Mutating an antibody against NADPH-dependent 7-cyano-7-deazaguanine reductase

The target, NADPH-dependent 7-cyano-7-deazaguanine reductase: MVNFSMRYGEKAVKKVKLEIWDNPYPERDYEINISFPEFTCLCPRSGYPDFATINIVYVPDKKIAELKSLKLYFNSFRDVHVSHEEATNKIYSELKKKLSPRSLEVIGDFNPRGNVKTVVRVNSKMGE

The starting antibody Fv: VH: QVQLVQSGAEVKKPGSSVKVSCKASGGSFLKVLIHWVRQAPGQGLEYLGYIFPFTDIANYNEKFKGRVTITADKSTSTAYMELSSLRSEDTAVYYCARQDLDDGEGAFQYWGQGTMVTVSS VL: DVVMTQSPLSLPVTLGQPASISCRSSQSLLDSNGINYLYWFQQRPGQSPRRLIYKASNRDSGVPDRFSGSGSGTDFTLKISRVEAEDVGVYYCMQDSFMPPTFGQGTKLEIK

Predicted structure:
């Protein structure tokens, strides 16, 4: 911790837990749409930052995500080496686990790399 | 017009530190990398590391880890490279170079004019 | 670190004649999308490096069309179809597929 502590000083980002609130209207189905246009992570190969917009659409059951903590959760990826596919799937899995929503879709809309545009879509209707 | 303007030449004694600045103009400072590269007299190019001002995260060539610190000041659009425990073999021209992350063609496209750092007793 | 090997290191050329510089990497620079992260730089005497070619074969704006890049994977070439006096300088290849970016030793182009 102490010797490489500048990187693990970013533990403050890692210590942020996704905060969950009660759904105020569990008796009806409604969509929550969230867009985080400033998502970054690090390319596993080059080590350079990747940029993405993370789009989330979910129908809450009993729980909803608190937005400030969700932003901090996304910011925890800023120094994580992860592929476009892995990042999008990690976000999907975390939200599914914490929210137990009636439906969930996460889209990782990554900026072009090498003139190739990657959009990764994970949702509860694609099976598993 | 993207420009990178570096601080002036420096003469340093062994064991001291040097801090070179690189002021960026003519574009966004946030979605770029500022790279640092050096060139000893009559020698080739050697990579030191980069700063990503948007997150304030730096990444270093392992060869220089522990001696180099790269930082950025977003309010002045200026990156800094500090090299500590200087030796005579650190005598080199130090360059900053810019990479636009929004531009797939942006890698090392723009270079500063270079800063000569001379380490002598 | 990926080792970049240039050949030749010294290249005397007669004005108006072609020149060719080879660059070889110790690992493939080709990614899964078919992109080679290989770059060519020119450093004229007393000047900062100037990018000529990005992603193996793409010429930067303002670079004369007598410069061309080719190759893929581990073997790359910079060609100058007709050398001019202003082409004197040192040419470097660089890979940007793997951290840290690494440069070839440089090829000094001189007019005979």
């Amino acid at each position: 911790m102490v010797n490489f502590s500048m990187r693990y000083g970013e533990k403050a980002v890692k210590k942020v837990k996704l905060e969950i609130w009660d759904n105020p209207y569990p008796e009806r189905d409604y969509e929550i749409n969230i867009s985080f246009p400033e998502f970054t992570c690090l390319c596993p190969r080059s080590g350079y930052p990747d940029f993405a917009t993370i789009n989330i659409v979910y129908v809450p059951d009993k729980k909803i995500a608190e937005l400030k903590s969700l932003k901090l959760y996304f910011n925890s990826f800023r120094d994580v080496h992860v592929s476009h596919e892995e990042a999008t799937n990690k976000i999907y899995s975390e939200l599914k686990k914490k929210l137990s929503p009636r439906s969930l879709e996460v889209i990782g809309d990554f900026n072009p790399r090498g003139n190739v545009k990657t959009v990764v879509r994970v949702n509860s209707k694609m099976g598993e | 017009q993207v420009q990178l303007v570096q601080s002036g030449a420096e003469v340093k004694k062994p064991g001291s530190s040097v801090k070179v600045s690189c002021k960026a103009s003519g574009g966004s400072f946030l979605k770029v990398l500022i790279h640092w590269v050096r060139q000893a007299p009559g020698q080739g190019l050697e990579y030191l590391g980069y700063i990503f001002p948007f997150t304030d995260i730096a990444n270093y060539n392992e060869k220089f880890k522990g001696r180099v610190t790269i930082t950025a000041d977003k309010s002045t659009s200026t990156a800094y490279m500090e090299l500590s425990s200087l030796r005579s073999e650190d005598t080199a021209v130090y360059y900053c170079a810019r990479q636009d992350l929004d531009d797939g063609e942006g890698a090392f496209q723009y270079w500063g004019q270079g800063t000569m750092v001379t380490v002598s007793s | 670190d990926v080792v970049m090997t240039q050949s030749p290191l010294s290249l005397p050329v007669t004005l108006g004649q072609p020149a060719s510089i080879s660059c070889r990497s110790s690992q493939s620079l080709l990614d899964s999308n078919g992109i080679n992260y290989l770059y060519w730089f020119q450093q004229r005497p007393g000047q900062s490096p100037r990018r000529l070619i990005y992603k193996a074969s793409n010429r930067d704006s303002g670079v004369p069309d007598r410069f061309s890049g080719s190759g893929s994977g581990t073997d790359f070439t910079l060609k100058i179809s007709r050398v001019e006096a202003e082409d004197v300088g040192v040419y470097y290849c660089m890979q940007d597929s793997f951290m840290p970016p690494t440069f070839g030793q440089g090829t000094k182009l001189e007019i005979k």

The site centres on the target's strand residues G47, Y48, P49 and F51, a largely hydrophobic patch flanked by R45, R78 and the loop from G114 to V116. Numbering runs sequentially along each chain. Every structure and change in binding here is predicted rather than measured. Each mutant is built on the incumbent, the best design so far.

1. Is K to Y at heavy-chain position 31, with N to E at light-chain position 33, predicted to bind more strongly, more weakly or the same? More weakly, so both are dropped. Heavy-chain K31 rests on target F51, and light-chain N33 on target V116. The mutant cannot be placed reliably, leaving the cause open.

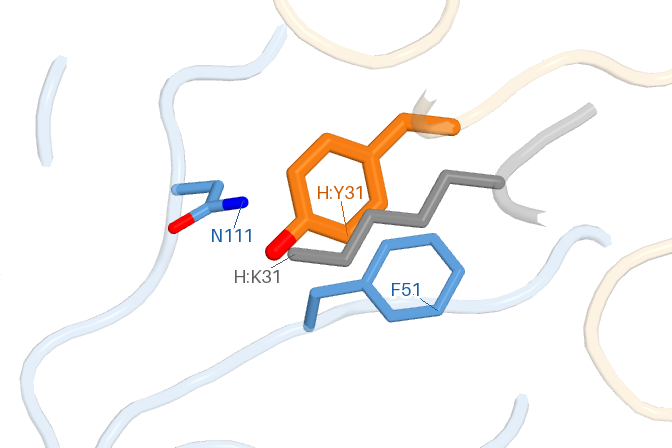
Heavy-chain K to Y at position 31 near target F51 and N111, with the old side chain gray, the new one orange and target residues blue. These views use one predicted model apiece and draw its polar contacts as dashes; some don't hold up in repeat predictions, and the text doesn't count them.

2. Do Y to R at heavy-chain position 50 and S to R at light-chain position 97 gain or lose predicted affinity? They lose it, and the incumbent stays. Heavy-chain Y50 hydrogen-bonds to the target's G47 backbone and lies against Y48, while light-chain S97 grazes target R45 and S46. The new arrangement is uncertain, but losing the ring or adding positive charge near R45 could hurt.

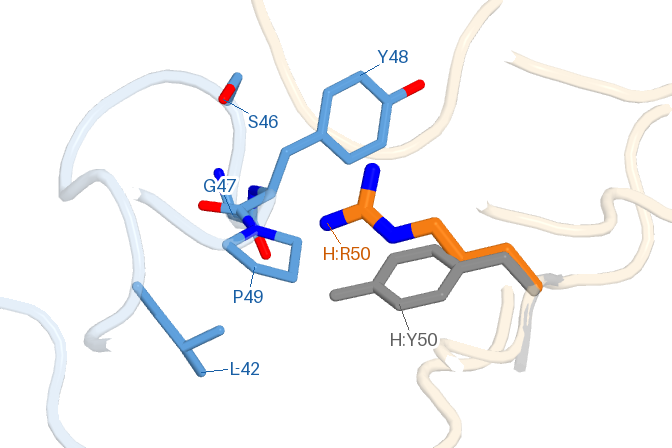
Heavy-chain Y to R at position 50, overlaid on the incumbent's pose, near target G47, Y48 and P49.

3. Does predicted binding improve with light-chain L to Y at position 30 and F to M at position 98? No, it is about level, and neither is kept. Light-chain position 30 loses its backbone hydrogen bond to target R45, and M98 only brushes that arginine where F98 packed against it. These contacts may be dispensable here.

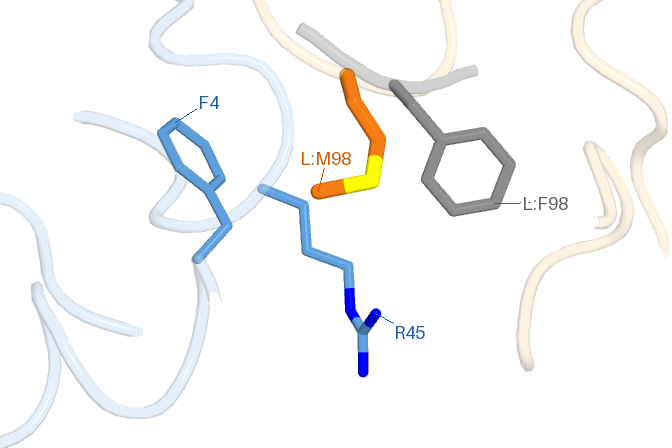
Light-chain F to M at position 98, near target F4 and R45.

4. Stronger, weaker or unchanged: what is the prediction for light-chain S to H at position 97 and M to A at position 99? Stronger, making this the incumbent. The old residues only skim target R45 and S46. Now the antibody shifts, and its H97 packs against R45, hydrogen-bonding through both backbone and side chain. Its A99 bonds backbone to backbone with R45 and rests on S46. The smaller alanine may let the loop approach, though the two mutations' effects cannot be separated.

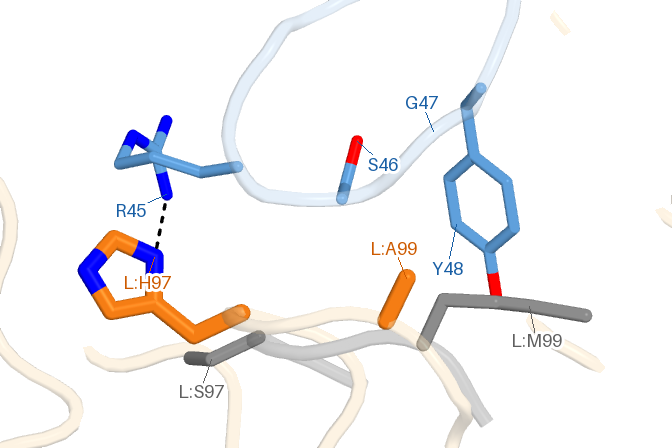
Light-chain M to A at position 99 and S to H at position 97, near target R45 and S46.

5. Is affinity expected to rise or fall with heavy-chain F to L at position 54, Q to N at position 99 and E to G at position 105? It is expected to fall, so the incumbent holds. Heavy-chain F54 lies against target E38 and T40, whereas L54 merely grazes F51. Shortening heavy-chain Q99 loses its contact with target Y48, and position 105 has no lasting contact either way. Lost reach is a plausible cause.

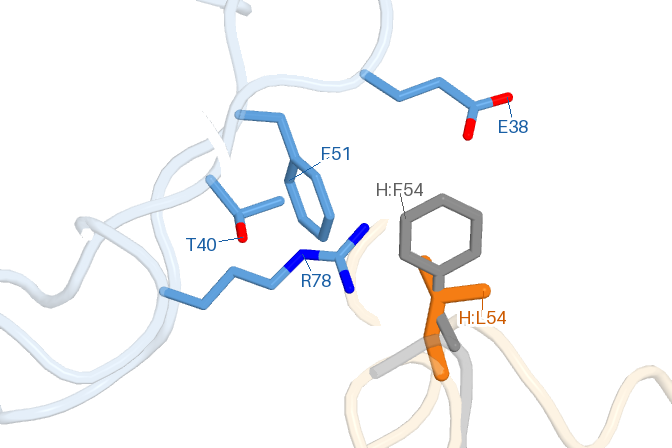
Heavy-chain F to L at position 54, near target E38, T40 and F51.

6. Do light-chain N to K at position 33 and I to S at position 35 improve modelled binding? No, it is roughly on a par, and both are set aside. In a shifted pose, the lysine keeps the contact with target V116 and adds a hydrogen bond to T118, while the serine gives up most of isoleucine's contact with target G114. Gain and loss may cancel.

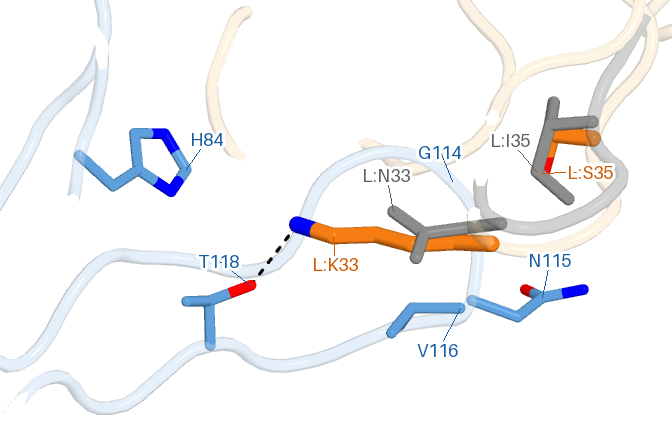
Light-chain N to K at position 33 and I to S at position 35, near target G114, V116 and T118.

7. Do heavy-chain Y to N at position 50 and F to T at position 52 make a stronger, weaker or equal predicted binder? A far weaker one, which is discarded. The incumbent's two rings cover target G47, Y48, P49 and F51. No dependable pose emerges, but small polar side chains probably cover this patch poorly.

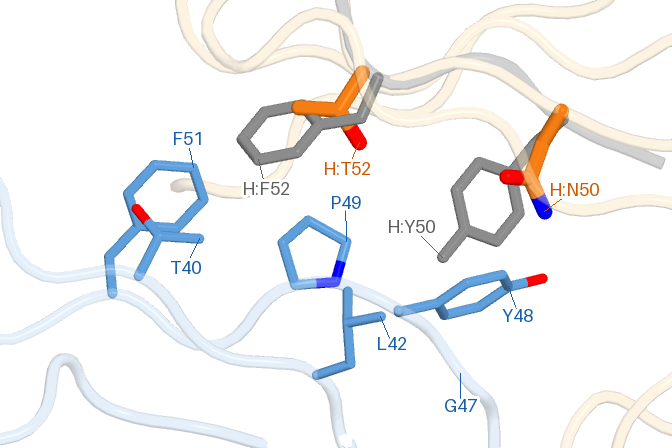
Heavy-chain Y to N at position 50 and F to T at position 52, near target G47, Y48, P49 and F51.

8. Is computed affinity gained or lost with heavy-chain F to W at position 52 and G to E at position 104, plus light-chain F to W at position 98? Lost, so none is kept. Both tryptophans retain the old contacts, and heavy-chain W52 adds target T40. The glutamate trades a faint touch on target G114 for one on N115. However, the antibody moves and heavy-chain F54 leaves target E38, perhaps because of the added bulk.

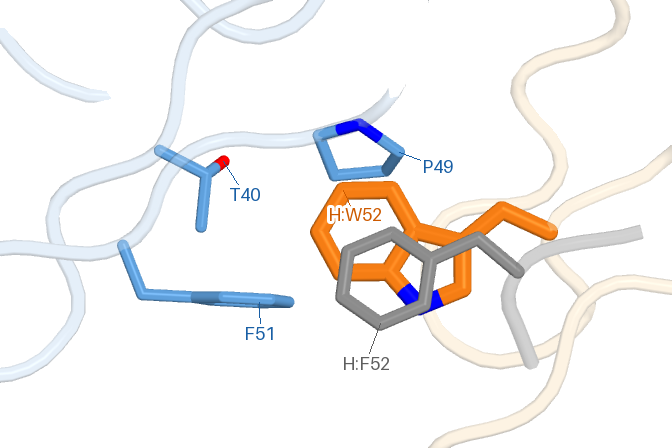
Heavy-chain F to W at position 52, near target T40, P49 and F51.

9. Is binding predicted to improve with light-chain N to G at position 33 and P to Y at position 101? Yes, and this mutant takes over. Where proline hardly reached target Y48, tyrosine packs against it and hydrogen-bonds to the S46 backbone. The glycine only skims target V116 and its neighbours. As the pose adjusts, heavy-chain N59 and Q99 gain hydrogen bonds to target G47 and Y48 respectively, while heavy-chain K31, H35 and Y50 lose packing. The gain may reflect this whole rearrangement.

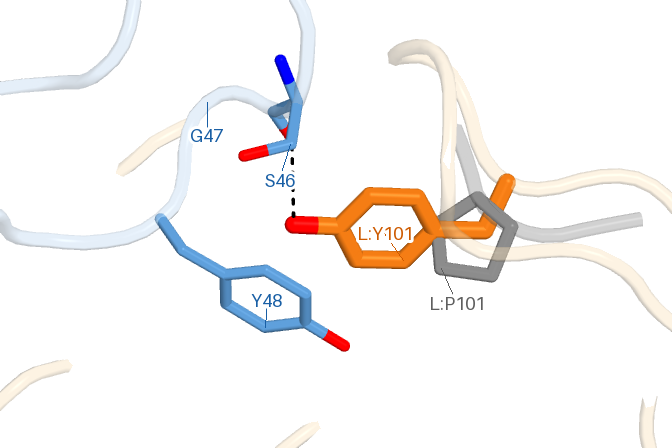
Light-chain P to Y at position 101, near target S46, G47 and Y48.

10. How does predicted binding sort for heavy-chain L to N at position 33 and I to K at position 57, plus light-chain D to H at position 31: stronger, weaker or unchanged? Much weaker, so the incumbent stands. Heavy-chain L33 sits on target Y48 and P49, heavy-chain I57 on target R78 and D79, and light-chain D31 brushes target G114. Without a trustworthy pose, lost hydrophobic packing and repulsion from R78 are only guesses.

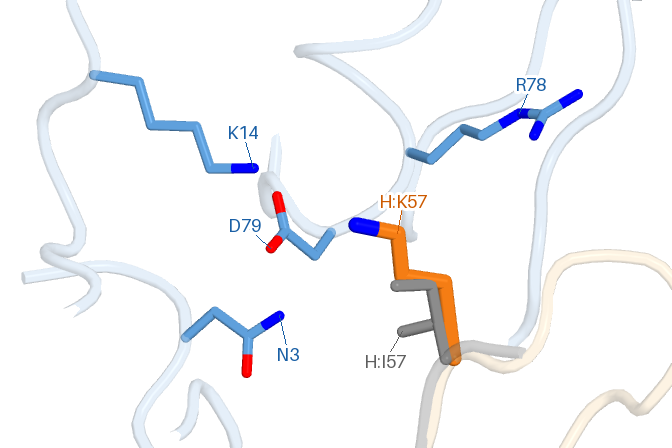
Heavy-chain I to K at position 57, overlaid on the incumbent's pose, near target R78 and D79.

11. Does modelled affinity rise or fall with heavy-chain L to D at position 101, plus light-chain D to R at position 31 and Y to P at position 101? It falls steeply, and all are dropped. The mutant's placement is unclear. It puts a charge where leucine met target F51, brings arginine near target G114, and removes the tyrosine that engaged target S46 and Y48. Any of these could contribute.

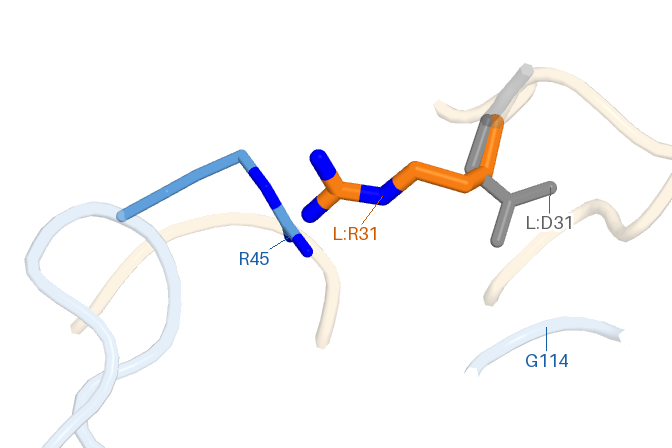
Light-chain D to R at position 31, overlaid on the incumbent's pose, near target R45 and G114.

12. Do heavy-chain A to Y at position 58 and Q to Y at position 99, with light-chain G to Y at position 33, improve predicted binding? No, it declines sharply, and the incumbent remains. Heavy-chain position 58 makes no lasting contact either way, and Y99 still meets target Y48 but lacks glutamine's hydrogen bond. Light-chain Y33 engages target V116 and T118. Yet the pose moves, costing heavy-chain N59 its bond to target G47 and light-chain I35 its packing on target G114 and N115. The new contacts apparently cannot repay these losses.

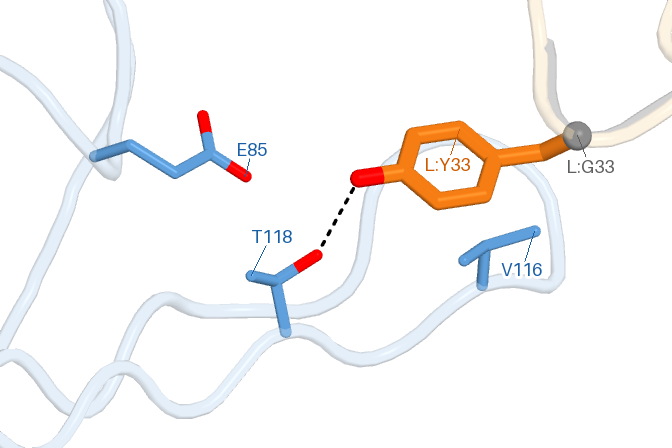
Light-chain G to Y at position 33, with the incumbent overlaid on the new pose, near target V116 and T118.

13. Are heavy-chain T to Y at position 55 and I to V at position 57, with light-chain D to N at position 31, predicted to strengthen, weaken or preserve binding? To strengthen it, and all carry forward. Both heavy-chain positions keep their contacts around target R78, with tyrosine adding target T40 and valine L42. Light-chain N31 hydrogen-bonds to the target's G114 backbone, plausibly because an amide can donate a hydrogen where aspartate cannot. Heavy-chain N59 also gains a bond to target H81. No single mutation can claim the credit.

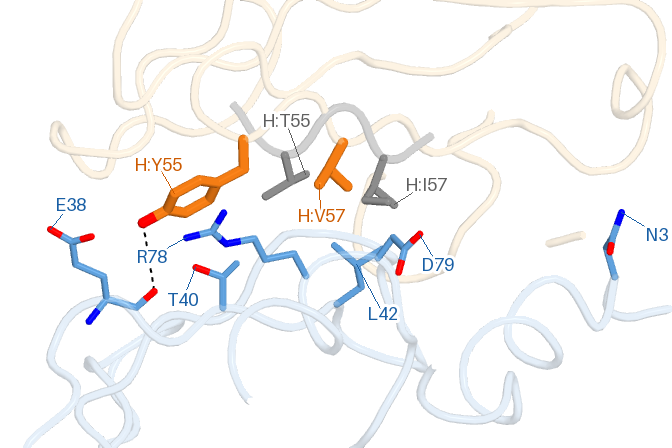
Heavy-chain I to V at position 57 and T to Y at position 55, near target T40, L42, R78 and D79.

14. Does heavy-chain Y to F at position 55, with light-chain N to E at position 31 and P to T at position 100, gain or lose expected affinity? It loses a great deal and is rejected. The mutations strip the hydroxyl from the ring on target T40 and R78 and replace the amide bonded to target G114. The proline has no stable contact but may shape its loop. With no reliable pose, the cause is unresolved.

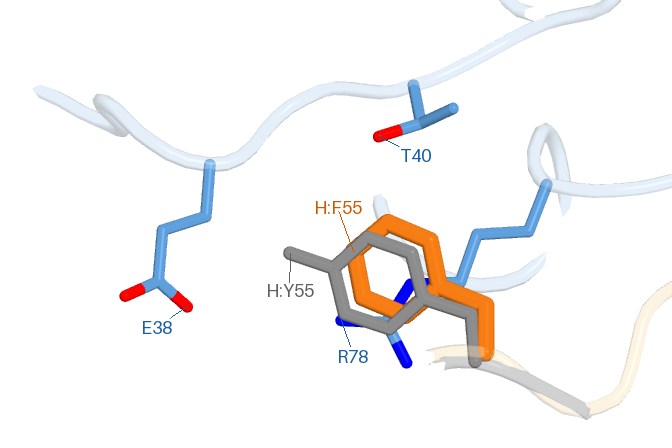
Heavy-chain Y to F at position 55, overlaid on the incumbent's pose, near target E38, T40 and R78.

15. Is computed binding better with light-chain D to S at position 96 and F to Y at position 98? No, it is far worse, and neither is kept. Light-chain D96 packs against and hydrogen-bonds to target Y48, while F98 lies on target R45. Losing the aspartate's bond is a reasonable suspect, but the mutant's geometry is uncertain.

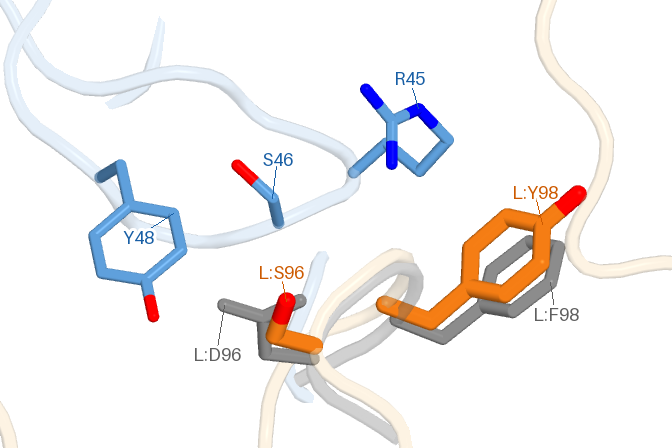
Light-chain F to Y at position 98 and D to S at position 96, overlaid on the incumbent's pose, near target R45, S46 and Y48.

The best design is mutant 13, which inherits the mutations of mutants 4 and 9: VH: QVQLVQSGAEVKKPGSSVKVSCKASGGSFLKVLIHWVRQAPGQGLEYLGYIFPFYDVANYNEKFKGRVTITADKSTSTAYMELSSLRSEDTAVYYCARQDLDDGEGAFQYWGQGTMVTVSS VL: DVVMTQSPLSLPVTLGQPASISCRSSQSLLNSGGINYLYWFQQRPGQSPRRLIYKASNRDSGVPDRFSGSGSGTDFTLKISRVEAEDVGVYYCMQDHFAPYTFGQGTKLEIK

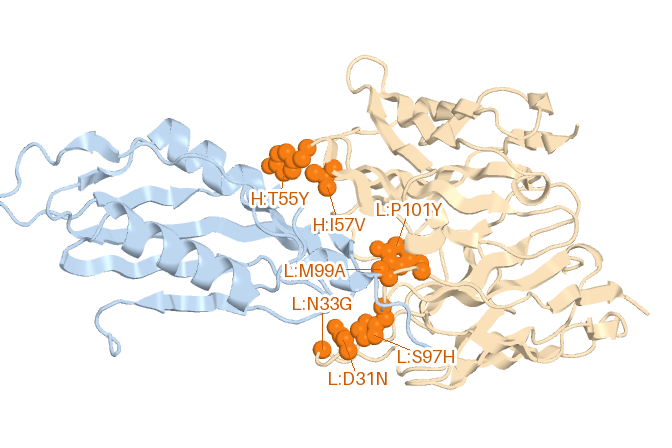
The final complex, with the target pale blue, the antibody pale orange and side chains that differ from the start as orange spheres.

This design is predicted to bind far better than the start, with moderate confidence in its interface. The predictions favor surrounding target Y48 with side chains that both pack and hydrogen-bond: heavy-chain Q99 and light-chain D96 and Y101. They also favor bonds to the target's backbone, at R45 from light-chain H97 and small A99, at G47 from heavy-chain Y50 and N59, and at G114 from neutral light-chain N31.

Target P49 and F51 appear to suit hydrophobic cover from heavy-chain L33, F52 and L101, and the R78 region suits aromatic Y55 and compact V57 on the same chain. Because the mutations come in groups, the warnings are tentative: avoid small polar or charged replacements at these packing positions, and avoid extra bulk that buys a contact by displacing others.